User: How can an antibody grip a surface where charged lysine, arginine and aspartate side chains lie among greasy and aromatic ones? The target is a PepSY domain-containing protein from Bradyrhizobium, possibly just one domain of it, and the binder is an Fv.

Target: MNPHALIHKLAAFKGWQLIKAIDDIKSIVEPLGYSVNVTGGLVNVGSIDNEPTRLNVRIDADSIIKSFSIG

Starting Fv: VH: QVHLVQSGSELKKPGASVKVSCKASGYTFTKKIMKWVRQAPGQGLEWMGWIDPKEGLTAYAQGFTGRFVFSLDTSVDTAFLEISSLKTEDTGIYYCATGEGNIDDEDGDYVFNLEVWGRGTLVTVSS VL: QSVLTQPPSASGTPGQSVNISCSGSSSNIGKPHVYWYQQLPGTAPKLLIYRDNQRPSGVPDRFSGSKSDTSASLAISGLRSEDEADYYCATVDIFLGVVLFGGGTKLTVL

The two are predicted to dock like this:
């Protein structure tokens, strides 16, 4: 699947509490070869590298999903 | 203000083709996903799919993967739906729609939210 | 195939309240956000409720949405004759990447 098409598909999870969505997100992306990385919060610093098969899920302080990126 | 203007009604015979246009205004055309929805006469709404005008990526719902083609012309901010080999069951109103959210906006549902709709284009396929 | 089930019709009298239900199947319906659309006769659909219970600007607060894990409800209070329309719920089938619409409910205001 094209990575941008995957990100568009996952946009349906924006505004969800992470805990309610994370298992479904993994079930979609892990069979495609992606790992899931959660970013956001006060001390949550993402990786400084760029992994082509890493899905980054950004959350706010209330653990609400805000965006997705690959890298 | 986001606004979508669709082309006028079409009367076609089975086997012909039709190309419906949807001209966008009030936003940067390449920043929003364009969606298409069908409504057969007296029936409910049916999702057809979307096109990403920045990258030209398309997605079609099952049942729309053959004779239906989304395209666009970014020089005139216009999306198109082309239906080839028309059948009588293609008769219906075809809507374009988009949302207030731009691609990758933090607070916007930009793929599946249908906030702004065109008026619809009636396509009638009759022998 | 996953289907959102709505009653085909509903009715109420001016000033009363009605609820329009939307039931998902046991698969993946209702997991992402639920949307509601109003379609007045002869017009394009209009977004009425997004993200289960949020109203766009210009939608009166007498329209409200609620959701459980497998069902959703649109409540219309203070019913008016101009509320006579078709109402569609929608959700996303995340595995197919498509919007699924309910079959619609024709609301008659008597």
């Amino acid at each position: 699947m094209n990575p941008h098409a995957l990100i568009h598909k996952l946009a349906a999870f924006k505004g969800w509490q992470l805990i309610k969505a994370i298992d479904d997100i993994k079930s979609i992306v892990e069979p495609l070869g992606y790992s899931v990385n959660v970013t956001g919060g006060l001390v949550n610093v993402g990786s400084i590298d760029n992994e082509p098969t890493r899905l980054n899920v950004r959350i706010d302080a209330d653990s609400i999903i805000k965006s997705f990126s690959i890298g | 203000q986001v606004h979508l203007v669709q082309s006028g009604s079409e009367l076609k015979k089975p086997g012909a083709s039709v190309k419906v246009s949807c001209k966008a205004s009030g936003y940067t055309f390449t920043k929003k996903i364009m969606k298409w929805v069908r409504q057969a006469p007296g029936q409910g709404l049916e999702w057809m799919g979307w096109i990403d005008p920045k990258e030209g990526l398309t997605a079609y719902a099952q049942g729309f993967t053959g004779r239906f083609v989304f395209s666009l012309d970014t020089s005139v901010d216009t999306a198109f739906l082309e239906i080839s080999s028309l059948k009588t069951e293609d008769t219906g109103i075809y809507y374009c729609a988009t949302g207030e959210g731009n691609i990758d906006d933090e607070d916007g549902d930009y793929v599946f939210n249908l906030e702004v709709w065109g008026r619809g284009t009636l396509v009638t396929v009759s022998s | 195939q996953s289907v959102l089930t709505q009653p085909p019709s509903a009715s109420g009298t001016p000033g009363q309240s009605v609820n329009i239900s939307c039931s998902g199947s046991s698969s993946n319906i209702g997991k992402p956000h639920v949307y509601w659309y109003q379609q007045l006769p002869g017009t394009a659909p209009k977004l009425l409720i997004y993200r289960d219970n949020q109203r766009p600007s210009g939608v009166p607060d007498r329209f409200s949405g609620s959701k459980s894990d497998t069902s959703a409800s649109l409540a219309i209070s203070g019913l008016r004759s101009e509320d006579e329309a078709d109402y569609y719920c929608a959700t996303v089938d995340i595995f197919l990447g498509v919007v699924l619409f309910g079959g619609g409910t024709k609301l008659t205001v008597l």

Reply: It needs to pair the charges and cover the nonpolar patches without stranding polar groups. Every structure and binding effect here comes from a model, with nothing measured. Numbering runs sequentially along each chain. Binder residues are marked VH or VL, and the rest are the target's. Each round builds on the best design so far, the reference.

User: With VH isoleucine 33 to leucine and aspartate 52 to asparagine, is binding predicted to be tighter than at the start?

Reply: No, less tight. In the reference, VH Ile33 (CDR-H1) rests against His8, and VH Asp52 (CDR-H2) hydrogen-bonds to it. The variant cannot be placed reliably, so altered branching and lost charge both remain possible causes.

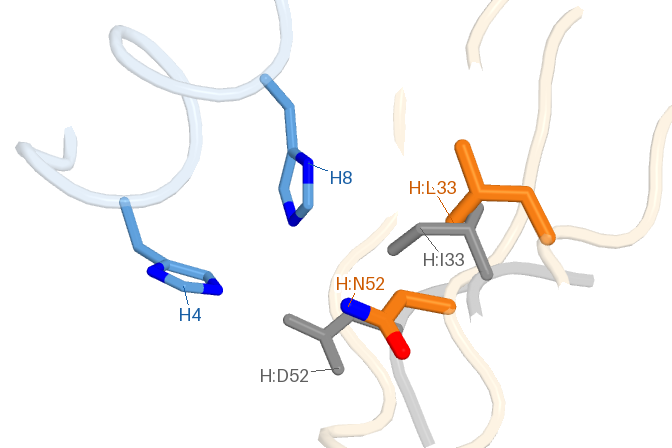
VH isoleucine 33 to leucine and aspartate 52 to asparagine near His4 and His8, with old side chains gray, new ones orange and target residues blue. In every panel, a dashed line is a polar contact in that particular model; the discussion ignores those that don't recur across predictions.

User: Would VH phenylalanine 112 to tyrosine bind better or worse?

Reply: Better, by prediction, and it becomes the reference. This CDR-H3 ring keeps its contact with Ala12, and now also touches Lys9 and hydrogen-bonds to its backbone. VL His33 gains a bond to the Ala12 backbone. The added hydroxyl seems to suit a polar spot beside the ring.

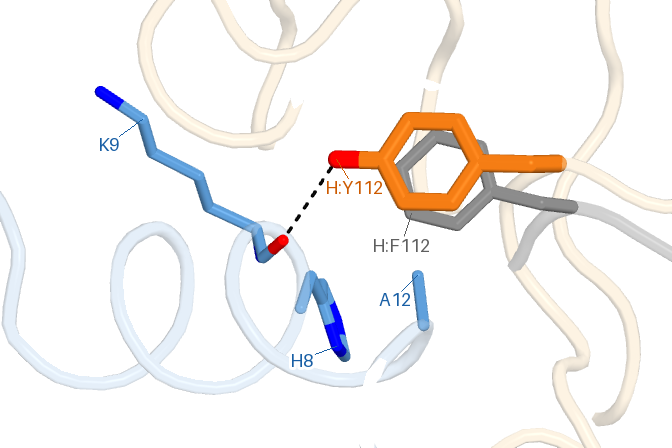
VH phenylalanine 112 to tyrosine, with His8, Lys9 and Ala12.

User: Might VH aspartate 109 to serine with VL glycine 97 to lysine be expected to bind more poorly?

Reply: Yes, much poorer binding is expected. In the reference, VH Asp109 (CDR-H3) lies against Ala12, and VL Gly97 (CDR-L3) grazes Lys9. A new lysine there could bring crowding and charge repulsion, but with two substitutions and no dependable pose, that is conjecture.

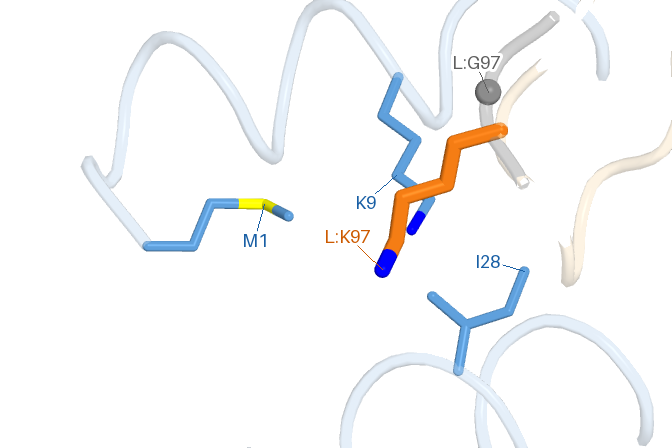
VL glycine 97 to lysine, laid onto the earlier pose, with Met1, Lys9 and Ile28.

User: How does predicted affinity change with VL proline 32 to glycine?

Reply: It falls. This CDR-L1 proline nestles against Ala12, Phe13 and Trp16, while glycine keeps no lasting contact. VH Tyr112 also loses its bond to Lys9 and its contact with Ala12, and the Lys66 salt bridge passes from VH Asp107 to VH Glu106. Proline probably supplies both nonpolar surface and loop stiffness.

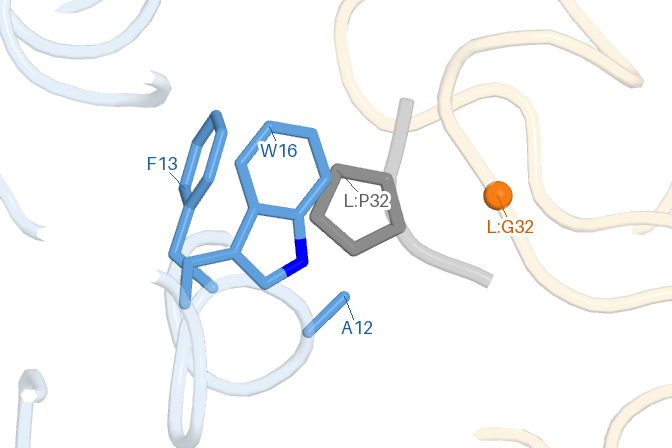
VL proline 32 to glycine, with Ala12, Phe13 and Trp16.

User: Does VH glutamate 106 to aspartate with tyrosine 112 to phenylalanine retain, exceed or fall short of the reference's binding?

Reply: It is predicted to fall short. The shorter CDR-H3 acid gives up its salt bridge to Arg58, and phenylalanine cannot hydrogen-bond to Lys9. Bonds from VL to the backbones of Ala12 and Lys14 also go. Reversing the earlier tyrosine gain plausibly explains part of the loss.

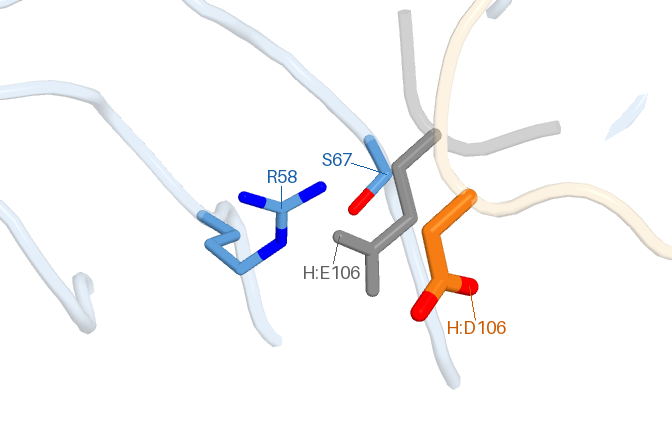
VH glutamate 106 to aspartate near Arg58 and Ser67, with the old binder laid onto the new pose.

User: What happens with VH glycine 108 to glutamate and VL valine 92 to isoleucine?

Reply: Predicted binding improves, and both are carried forward. VH 108 (CDR-H3) goes from brushing Lys14 to bonding with it through its own backbone, and VH Asp107 gains a backbone-to-backbone bond with Lys66. VL Ile92 (CDR-L3) meets Ala12 as valine does, perhaps more snugly. Neither substitution can take sole credit.

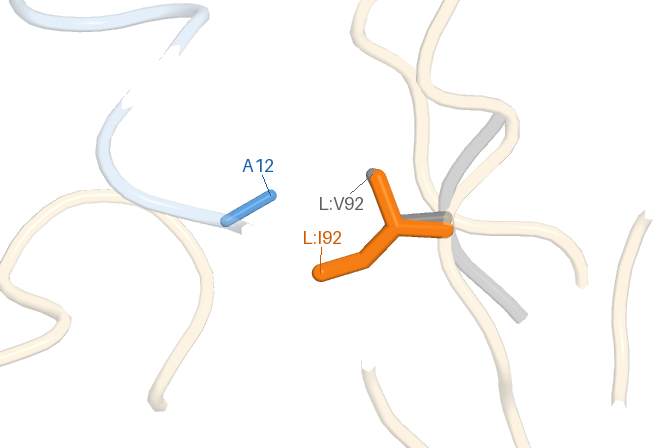
VL valine 92 to isoleucine beside Ala12.

User: Does VH glutamate 106 to aspartate with VL isoleucine 94 to proline bind more tightly?

Reply: Yes, in the model, and this is the new reference. VH Asp106 now keeps the Arg58 salt bridge, so the shorter acid can reach, though it no longer leans on Lys66. VL Pro94 (CDR-L3) stays against Phe13 but leaves Asp24. Contacts thin out overall and do not explain the gain; proline may help set the loop's shape.

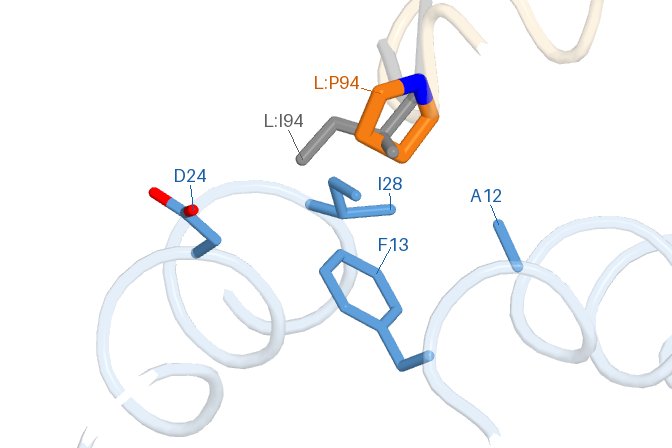
VL isoleucine 94 to proline, with Ala12, Phe13, Asp24 and Ile28.

User: Would VH glutamate 55 to tyrosine with VL isoleucine 92 to tyrosine bind better or worse?

Reply: Far worse, the prediction says, and no convincing pose emerges. In the reference, VH Glu55 (CDR-H2) touches His4 and VL Ile92 touches Ala12. An aromatic ring may be too bulky at either spot.

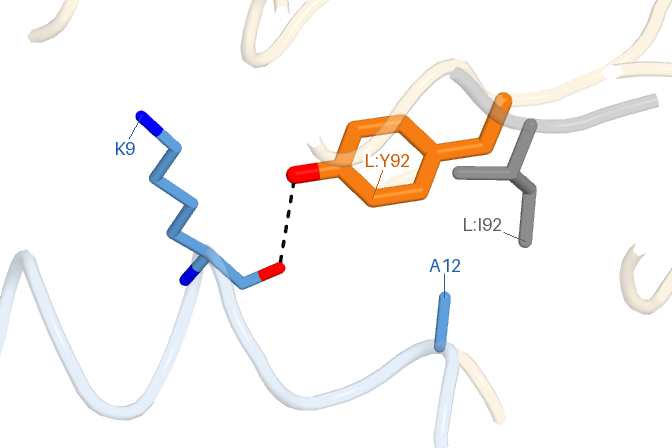
VL isoleucine 92 to tyrosine, with Lys9 and Ala12.

User: Might VH asparagine 113 to isoleucine with VL glycine 30 to glutamate bind more poorly?

Reply: No, it is expected to bind better, and it replaces the reference. Neither position, in CDR-H3 and CDR-L1 respectively, holds the target before or after. However, VL His33 shifts its hydrogen bond from the backbone of Lys14 to that of Gly15, and VL Pro94 reaches Trp16. The benefit is probably indirect, through loop positioning.

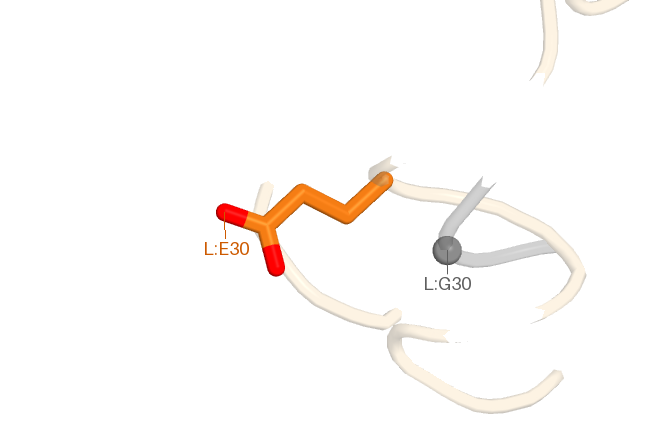
VL glycine 30 to glutamate, with no target residue close enough to draw.

User: Describe the change in predicted affinity from VH aspartate 104 to leucine with VL lysine 31 to asparagine.

Reply: It falls sharply. VL Asn31 (CDR-L1) stays against Trp16 and adds a backbone bond to it, but loses the lysine's salt bridge to Asp24. VH 104 (CDR-H3) loses a glancing touch on Ile7, and other VH contacts with His4, His8 and Lys14 drop away. The broken charge pair is a likely, though unisolated, cause.

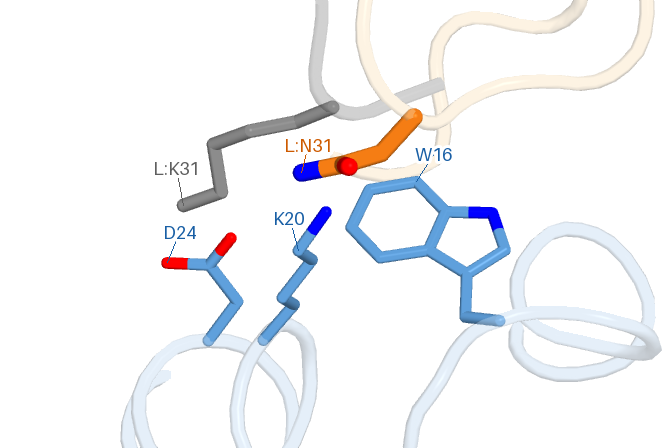
VL lysine 31 to asparagine, with Trp16, Lys20 and Asp24.

User: Does VH leucine 57 to serine with valine 111 to isoleucine retain, exceed or fall short of the reference?

Reply: Its predicted binding falls far short. VH Leu57 (CDR-H2) covers Asn2, His4 and Ala5, and small, polar serine lets go of them. VH Ile111 (CDR-H3) keeps His8 but loses Ala11. Lost nonpolar cover seems to outweigh a new hydrogen bond from VH Glu55 to His4.

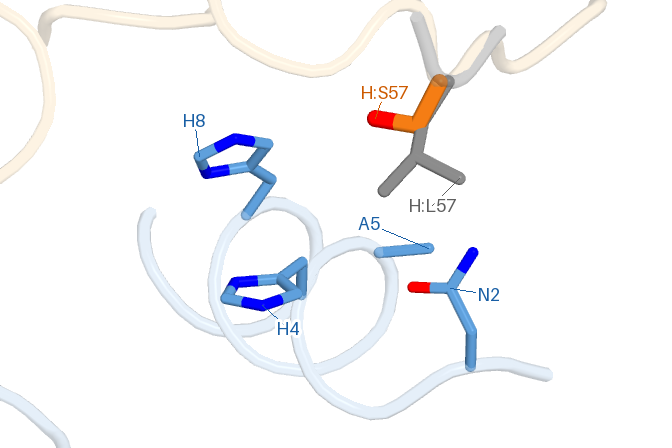
VH leucine 57 to serine, with Asn2, His4, Ala5 and His8.

User: What happens to binding with VL phenylalanine 95 to tyrosine?

Reply: It is predicted to stay about level, so the reference stands. This CDR-L3 residue keeps its backbone bond to Lys9 and its ring against Asp24 and Ile28. The hydroxyl adds a hydrogen bond to Asp24, which may only repay the cost of displacing water.

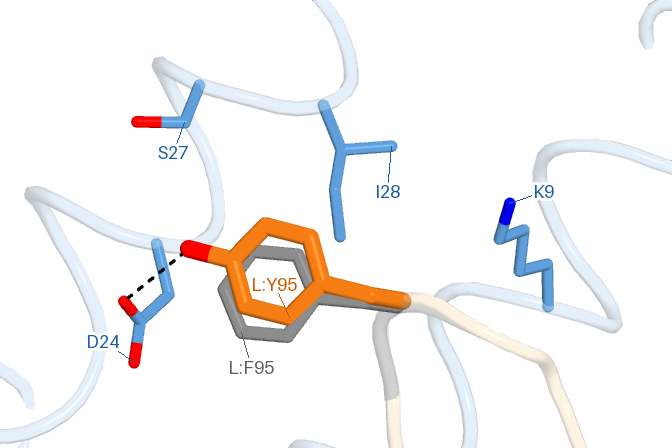
VL phenylalanine 95 to tyrosine, with Lys9, Asp24, Ser27 and Ile28.

User: Does VH tryptophan 50 to serine with VL proline 94 to lysine bind more tightly?

Reply: No, far less tightly by prediction, and its placement is uncertain. In the reference, VH Trp50 (CDR-H2) flanks His8, and VL Pro94 meets Phe13 and Trp16. Removing a large ring or putting a charge against aromatics could each be costly.

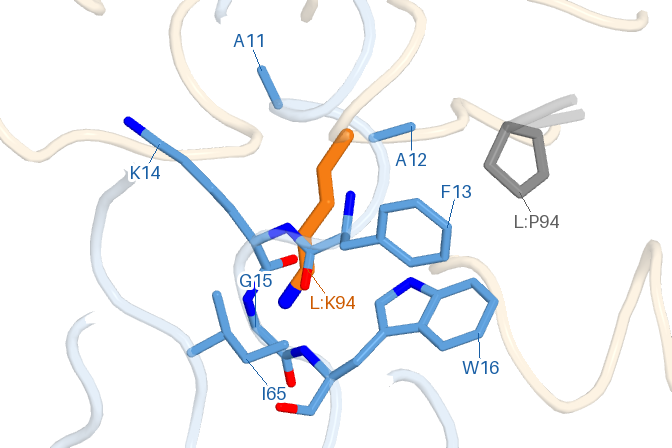
VL proline 94 to lysine, laid onto the earlier pose, near Ala12, Phe13 and Trp16.

User: Would VH asparagine 102 to aspartate with glutamate 108 to glycine bind better or worse?

Reply: Neither; the prediction is about the same, and the reference stays. VH 102 (CDR-H3) makes no sustained contact either way. VH Gly108 preserves the backbone bond to Lys14, suggesting that the glutamate side chain is dispensable here. Hydrogen bonds to Lys66 and Ser67 disappear without evident cost.

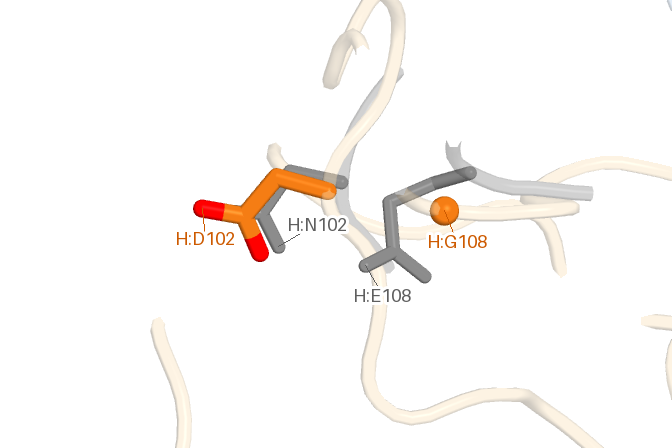
VH glutamate 108 to glycine and asparagine 102 to aspartate, with no target residue near enough to draw.

User: Might VH tyrosine 112 to phenylalanine with VL proline 94 to isoleucine bind more poorly?

Reply: Yes, poorer binding is expected. Both keep their contacts, with VH Phe112 adding Lys9 and VL Ile94 adding Asp24, but VL His33 loses its bond to Gly15. VH Tyr112 already lacks its Lys9 hydrogen bond in this reference, so losing that bond cannot be the reason. The contacts explain this result only weakly.

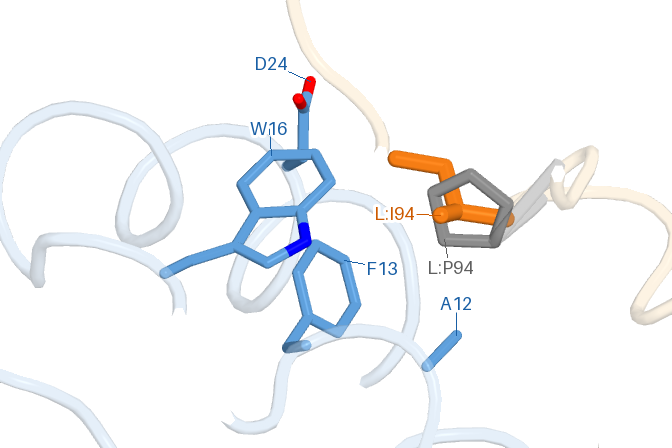
VL proline 94 to isoleucine, with Ala12, Phe13, Trp16 and Asp24.

User: How does predicted affinity respond to VH glutamate 108 to glycine with tyrosine 110 to leucine?

Reply: It drops steeply. VH Tyr110 (CDR-H3) hydrogen-bonds to His8 and lies against His8 and Ala11, whereas leucine holds neither. The loop also loses hydrogen bonds to Lys14, Lys66 and Ser67. Since VH Gly108 is tolerated alongside VH Asp102, losing the tyrosine is the likelier cause.

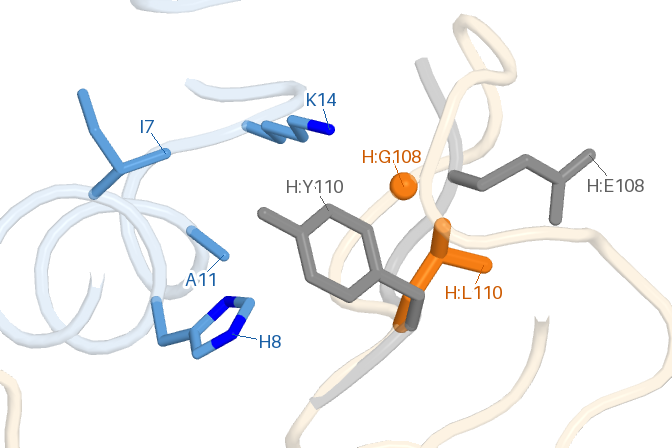
VH tyrosine 110 to leucine and glutamate 108 to glycine, with Ile7, His8, Ala11 and Lys14.

User: Which design comes out best, and what does this target want?

Reply: The best is the reference from round nine, predicted to bind far better than the start, with a confidently modelled interface. It carries VH Asp106, Glu108, Tyr112 and Ile113, and VL Glu30, Ile92 and Pro94.

Final Fv: VH: QVHLVQSGSELKKPGASVKVSCKASGYTFTKKIMKWVRQAPGQGLEWMGWIDPKEGLTAYAQGFTGRFVFSLDTSVDTAFLEISSLKTEDTGIYYCATGEGNIDDDDEDYVYILEVWGRGTLVTVSS VL: QSVLTQPPSASGTPGQSVNISCSGSSSNIEKPHVYWYQQLPGTAPKLLIYRDNQRPSGVPDRFSGSKSDTSASLAISGLRSEDEADYYCATIDPFLGVVLFGGGTKLTVL

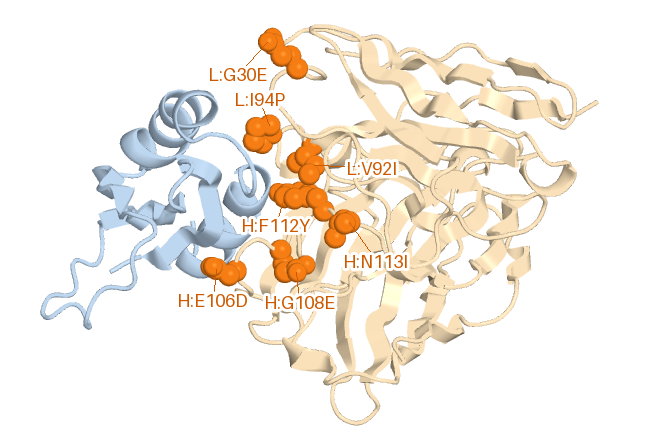
The whole final complex, with the target pale blue, the binder pale orange and side chains that differ from the start as orange spheres.

The predictions favor enclosing the helical His8 with nonpolar and aromatic side chains (VH Ile33, Trp50, Tyr110 and Val111), with hydrogen bonds from VH Asp52 and Tyr110, and keeping VH Leu57 over His4 and Ala5. Around Ala12, Phe13 and Trp16, they favor VH Tyr112 and compact nonpolar residues: VL Pro32, Ile92 and Pro94. Either phenylalanine or tyrosine serves at VL 95, against Ile28.

Charges do best paired, with acids at VH 106 and 107 facing Arg58 and Lys66 on the strands, and VL Lys31 facing Asp24. The predictions discourage stripping away nonpolar cover and, less certainly because those substitutions come in pairs, breaking the Asp24 salt bridge or adding a bulky ring or lysine to CDR-L3.